Shaping a minibinder against a Lentzea DUF1877 protein

The binder covered a mixed surface on its target, a DUF1877 domain-containing protein from Lentzea. Strands and a stretch of helix offered valines, leucines and a tyrosine, while the loops carried many acidic side chains and two phenylalanines.

Target sequence: MGVMYDYFAAPSDELAAATIDGGPVGLFRTVETKFVDPVVVVGKLEELLTGRAYDEISADPRCGDDLAVEHDGEVLVLTVTDGLRDGLAAAGDLDEIAVRWAGIEELNGFEAEVLAGILGELQALAVEAEKNGERLYCWVCV

The starting design was an 81-residue minibinder that met this surface mainly through four strands.

Starting sequence: MEELVREQIERGERFVRENGAEVLRSAANVDEELGRAEVLVVLRDPRGKLSYYLSLVKLDGRPMFVAVPSPPLRPRARELR

All structures and outcomes were computed rather than measured, with changes in binding judged by how a structure prediction model scored each variant's interface. In each round, a script applied one or more mutations to the running best.

1. The first round changed binder Asn29 to Ile, Glu38 to Val, Leu40 to Phe and Leu56 to Arg, and the variant was far inferior to the starting design by the score. Asn29, on strand 1, had hydrogen-bonded to the backbone of target Val3, and Glu38, on strand 2, to target Tyr5. Hydrocarbon side chains cannot make either bond. The model could not place this variant reliably, however, and no one mutation could be blamed.

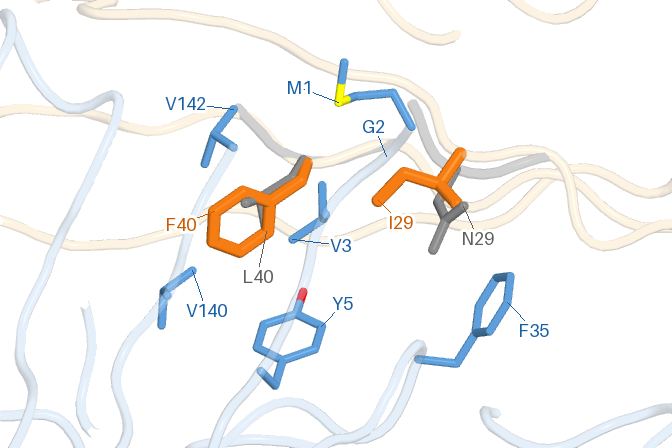
Asn29 to Ile and Leu40 to Phe near target Val3, Tyr5 and Phe35, with old side chains gray, new ones orange and target residues blue. Only one of the repeated predictions is pictured each time, with dashes for its possible hydrogen bonds; some don't hold up in repeat predictions, and the text doesn't count them.

2. Leu24 to Gly, Arg36 to Met, Val66 to Asp and Pro69 to Arg together scored as far inferior. On strand 2, binder Arg36 had hydrogen-bonded to the backbone of target Glu106 and Asn108, which methionine cannot do. Binder Val66 had rested against target Glu106, so aspartate there may have brought like charges together. Without a dependable model of the complex, both explanations remained inferences.

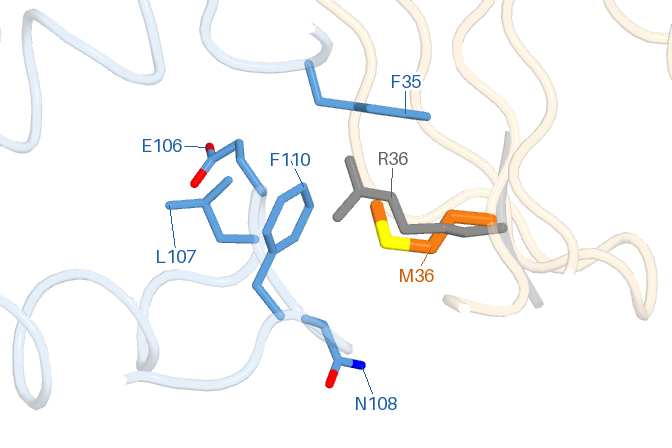
Arg36 to Met beside target Glu106, Asn108 and Phe110.

3. This round combined Arg25 to Leu, Arg36 to Asn, Glu38 to Lys and Val42 to Glu. By the score it was greatly inferior, and its placement was uncertain. Binder Arg25, on strand 1, had hydrogen-bonded to the backbone of target His71 and Asp72. Removing both backbone-binding arginines while reversing the charge beside target Tyr5 plausibly disturbed several anchors at once.

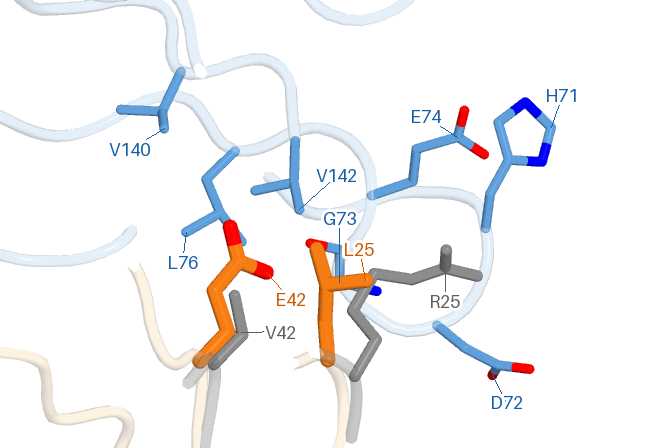
Arg25 to Leu and Val42 to Glu near target His71, Asp72 and Gly73.

4. With Arg25 to Lys, Lys49 to Phe, Leu50 to His and Tyr52 to Arg, the design was far inferior by the score. Along binder strand 3, Lys49 had formed salt bridges with target Asp65 and Asp66, and Leu50 had leaned on target Val69 and Leu76. Binder Tyr52 had hydrogen-bonded to target Asp37 and the Val39 backbone while contacting Pro38 and Leu78. No trustworthy pose emerged, perhaps because the strand no longer matched this mix of acidic and nonpolar partners.

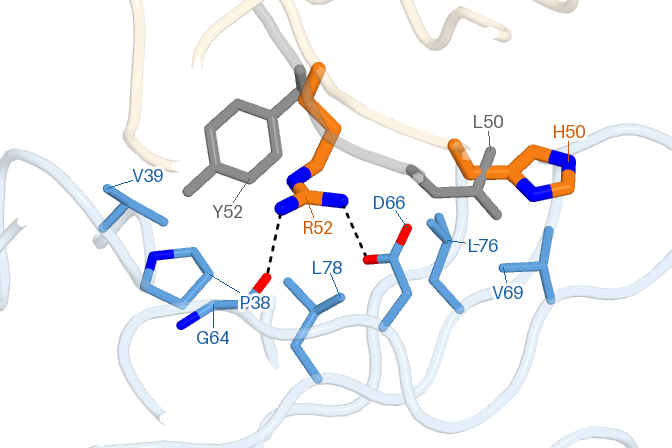
Tyr52 to Arg and Leu50 to His among target Val39, Val69, Leu76 and Leu78.

5. Leu56 to Arg, made alone, proved far inferior by the score. The leucine, on binder strand 3, had lain against target Glu106. Arginine might seem a natural partner for glutamate, yet the model found no convincing complex. Its long, charged side chain may have been hard to accommodate there. This mutation could by itself have accounted for round 1, leaving the other three in that round unjudged.

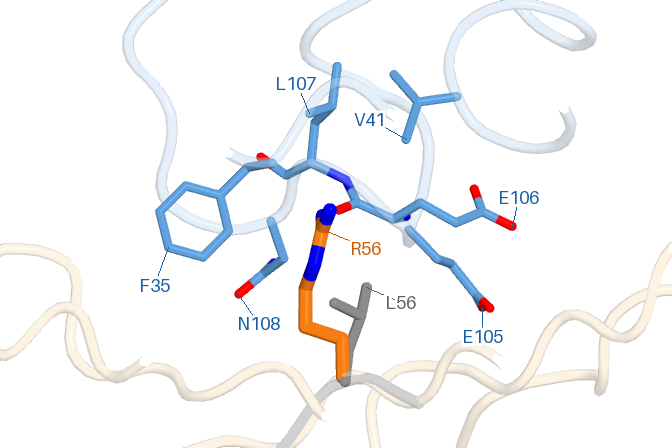
Leu56 to Arg near target Glu105, Glu106 and Leu107.

6. Next came Asp31 to Ser, Val42 to Tyr, Lys49 to Tyr and Leu50 to Ala, which the score rated inferior. The binder adopted a different pose, in which position 42 left target Gly73 for Glu105 and Glu106, hydrogen-bonding to the latter. Binder position 31 lost target Phe35, position 49 lost its salt bridges, and Ala50 only grazed target Asn108. The new contacts apparently did not repay these losses, and the starting design remained the running best.

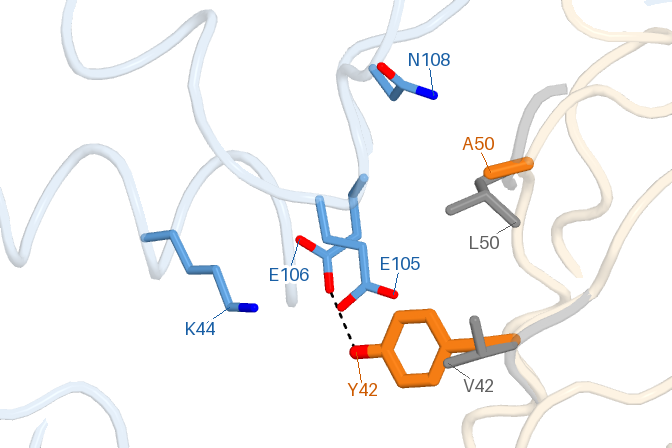
Val42 to Tyr and Leu50 to Ala with target Lys44, Glu105, Glu106 and Asn108.

7. Lys58 to Phe, made alone, proved superior by the score. On binder strand 3, the lysine had hydrogen-bonded to target Asn108, and the phenylalanine packed against that same residue instead. An exposed hydrogen bond competes with water and restrains a flexible lysine, so a broad, rigid ring may have offered the more favorable contact. The variant became the running best, carrying Phe58 forward.

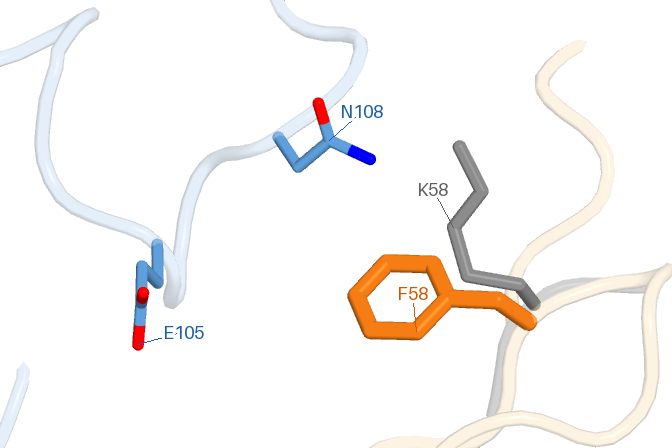
Lys58 to Phe beside target Glu105 and Asn108.

8. Glu7 to Lys, Ala37 to Met, Ser55 to Ala and Phe58 to Lys gave a design far inferior to the new running best by the score. Of these binder positions, only 58 had steadily touched the target, at Asn108. Restoring lysine undid round 7, but the starting design had docked with that lysine, whereas this variant had no reliable pose. The other mutations, in helix 1 and strands 2 and 3, may have unsettled the binder's own structure.

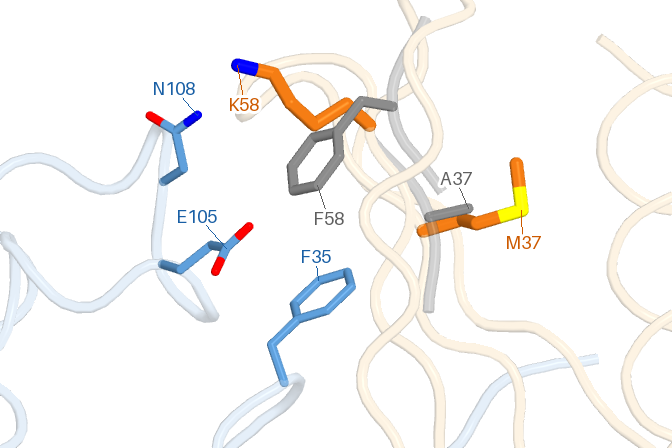
Phe58 to Lys and Ala37 to Met with target Phe35, Glu105 and Asn108.

9. The mutations were Ala27 to Phe, Lys49 to Tyr, Leu54 to Asn and Pro69 to Trp, and the score marked the result as greatly inferior. Binder Ala27 had sat against target Val142, and binder Leu54 against target Val40. A large ring could have crowded the first site, and a polar amide would have suited the second poorly, although the predicted complex was too uncertain to confirm either idea.

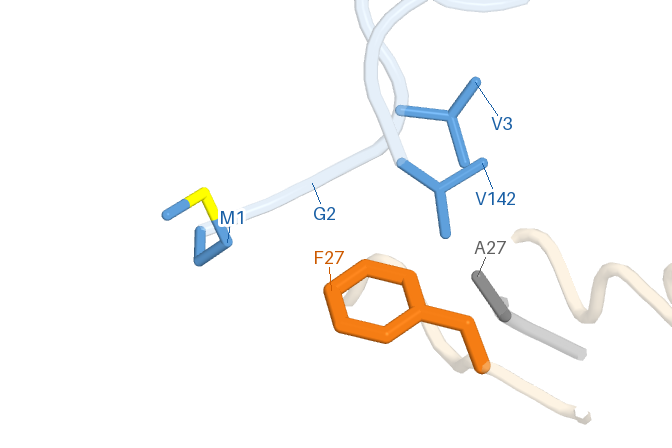
Ala27 to Phe near target Gly2, Val3 and Val142.

10. Changing Leu24 to Arg, Leu40 to Met, Phe58 to Tyr and Arg78 to Met left the design far inferior by the score, with no clear docking. Binder Leu40 had contacted target Val3, and Arg78, in binder helix 2, had formed a salt bridge with target Glu105 that methionine could not keep. With four simultaneous changes, the round did not establish whether position 58 tolerated tyrosine's extra hydroxyl.

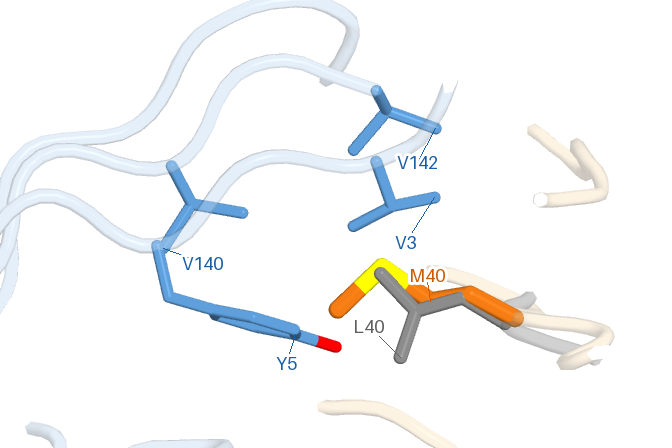
Leu40 to Met among target Val3, Tyr5, Val140 and Val142.

11. Ala77 to Gly came out about level with the running best by the score. Neither residue at this position in binder helix 2 made a lasting contact with the target. Glycine generally destabilizes helices, but no clear cost appeared here. The mutation was not kept.

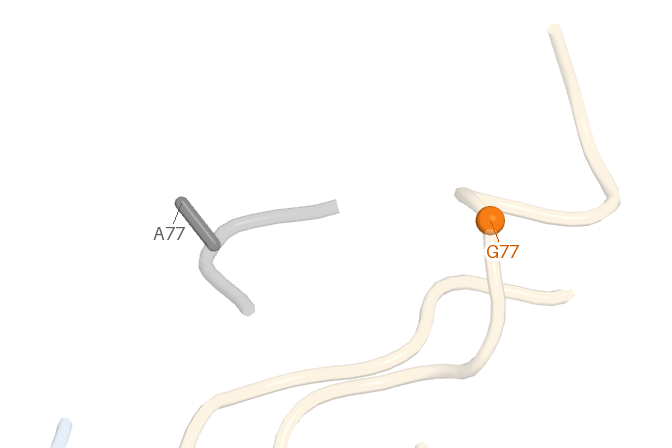
Ala77 to Gly, with no target residue close enough to be drawn.

12. A variant with Asp31 to Glu, Phe58 to His, Ala67 to Ile and Arg81 to Trp was inferior by a wide margin in the score and could not be positioned with confidence. Binder Asp31 had touched target Phe35, and Ala67, on binder strand 4, had fitted against target Val40. Larger side chains might have crowded those contacts, while histidine offered target Asn108 a smaller, more polar ring.

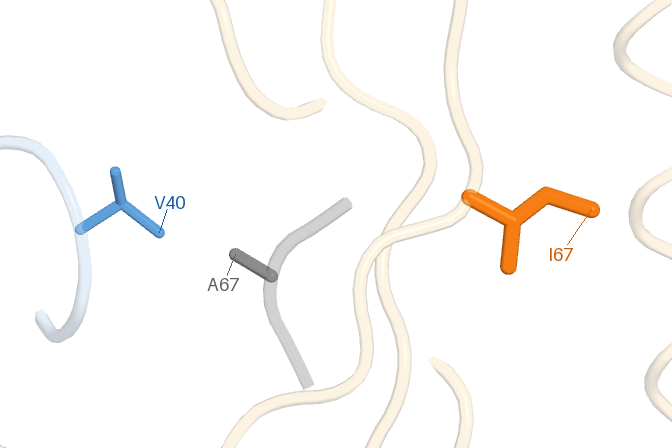
Ala67 to Ile beside target Val40.

13. Leu34 to Asn, Arg36 to Leu, Leu40 to Phe and Phe65 to His made the design inferior by the score. Binder Phe40 reached beyond target Val3 to Leu76, Val140 and Val142, and binder His65 hydrogen-bonded to target Lys44 and Glu106. However, binder Leu36 lacked arginine's bonds to the target backbone, though it still met Phe110, and binder Lys49 lost both salt bridges. These polar losses may have outweighed the gains.

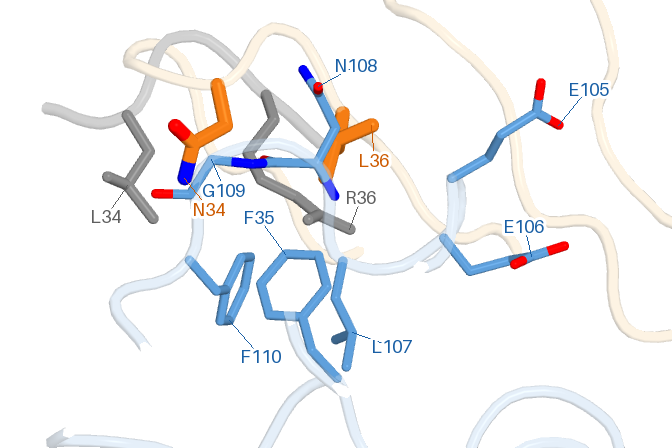
Arg36 to Leu and Leu34 to Asn along target Leu107, Asn108, Gly109 and Phe110.

14. Ile9 to Arg, Ala27 to Gly, Leu56 to Ile and Pro72 to Ala made the design superior by the score. Binder positions 9 and 72 had no steady target contact before or after, while Gly27 and Ile56 only brushed target Val142 and Glu106, respectively. Elsewhere, binder Ala28 gained a backbone-to-backbone hydrogen bond with target Val3, binder Asn29 reached target Lys34, and binder Arg62 hydrogen-bonded to target Asn108. Some contacts with target Asp72 and Gly73 disappeared. Glycine may have let strand 1 settle closer, but no mutation was isolated. All four passed into the new running best.

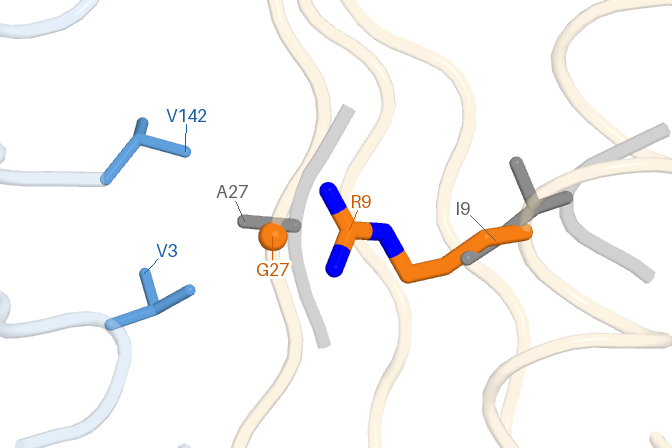
Ala27 to Gly and Ile9 to Arg with target Val3 and Val142.

15. By the score, Val42 to Arg was far inferior. In the running best, this valine on binder strand 2 had rested on target Leu76. Arginine kept that contact, reached target Gly73 and added a salt bridge to target Asp66. Meanwhile binder Leu24 and Arg25 both lost target Gly73, and Arg25 also lost target Val142. The longer side chain probably displaced its neighbors, at a cost that the salt bridge did not cover.

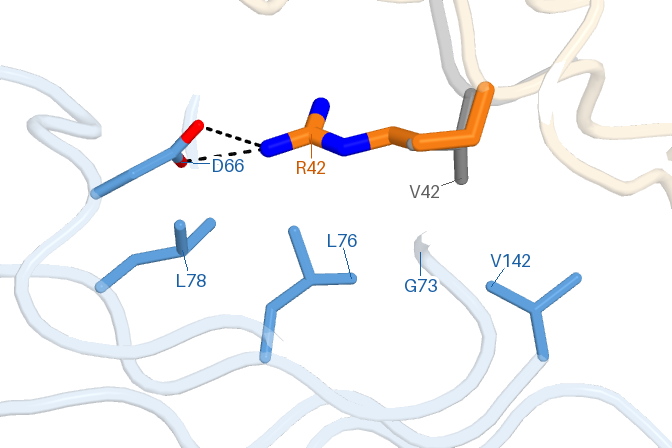
Val42 to Arg among target Asp66, Gly73 and Leu76.

16. Arg74 to Ala left the score essentially unchanged. The arginine, in binder helix 2, had only skimmed target Asp55 and Ser58, and alanine made no steady contact, suggesting that this charge contributed little. Binder Ala28 lost its bond to target Val3, and binder Leu54 lost target Val40; the contacts did not explain why this cost so little. The mutation was not carried forward.

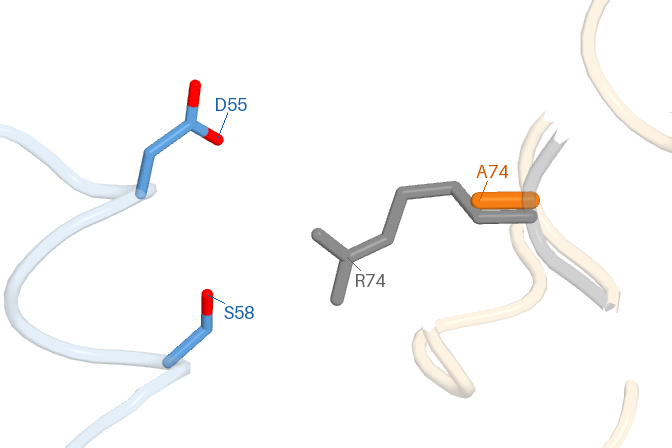
Arg74 to Ala near target Asp55 and Ser58.

The overall best was the design from round 14, which carried Ile9 to Arg, Ala27 to Gly, Leu56 to Ile, Lys58 to Phe and Pro72 to Ala. It was far superior to the start by the score, and its interface was predicted with confidence.

Final sequence: MEELVREQRERGERFVRENGAEVLRSGANVDEELGRAEVLVVLRDPRGKLSYYLSIVFLDGRPMFVAVPSPALRPRARELR

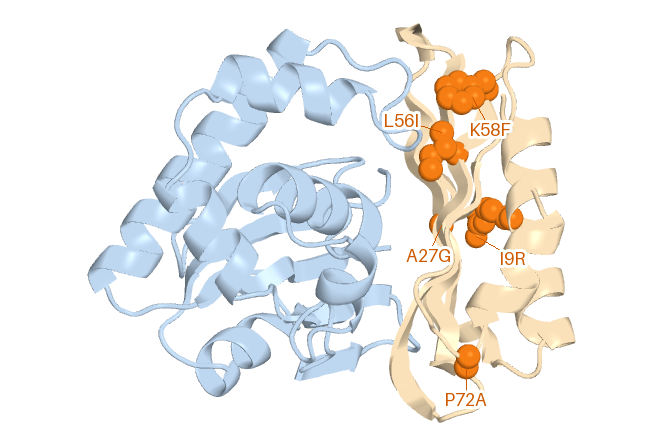
The whole final complex, with the target pale blue, the binder pale orange and side chains that differ from the start as orange spheres.

The predictions favored a binder that combined polar anchors with compact nonpolar packing. The anchors were binder Arg25, Asn29 and Arg36 on the target backbone, together with binder Glu38, Lys49 and Tyr52 on target Tyr5, Asp65 and Asp37, respectively. Binder Leu40, Val42, Leu50, Leu54 and Ala67 covered the target's valines and Leu76. Most of these positions were changed only in groups, so their individual importance remained an inference. The one isolated gain came from phenylalanine at binder position 58, against target Asn108. A small residue at binder position 27 and leucine or isoleucine at 56 also featured in every running best.

The predictions disfavored arginine at binder positions 42 and 56, despite the acidic target residues nearby, and they disfavored combinations that stripped away the polar anchors. On this surface, they favored keeping the established hydrogen bonds, an aromatic ring at 58 and modest aliphatic side chains at 42 and 56.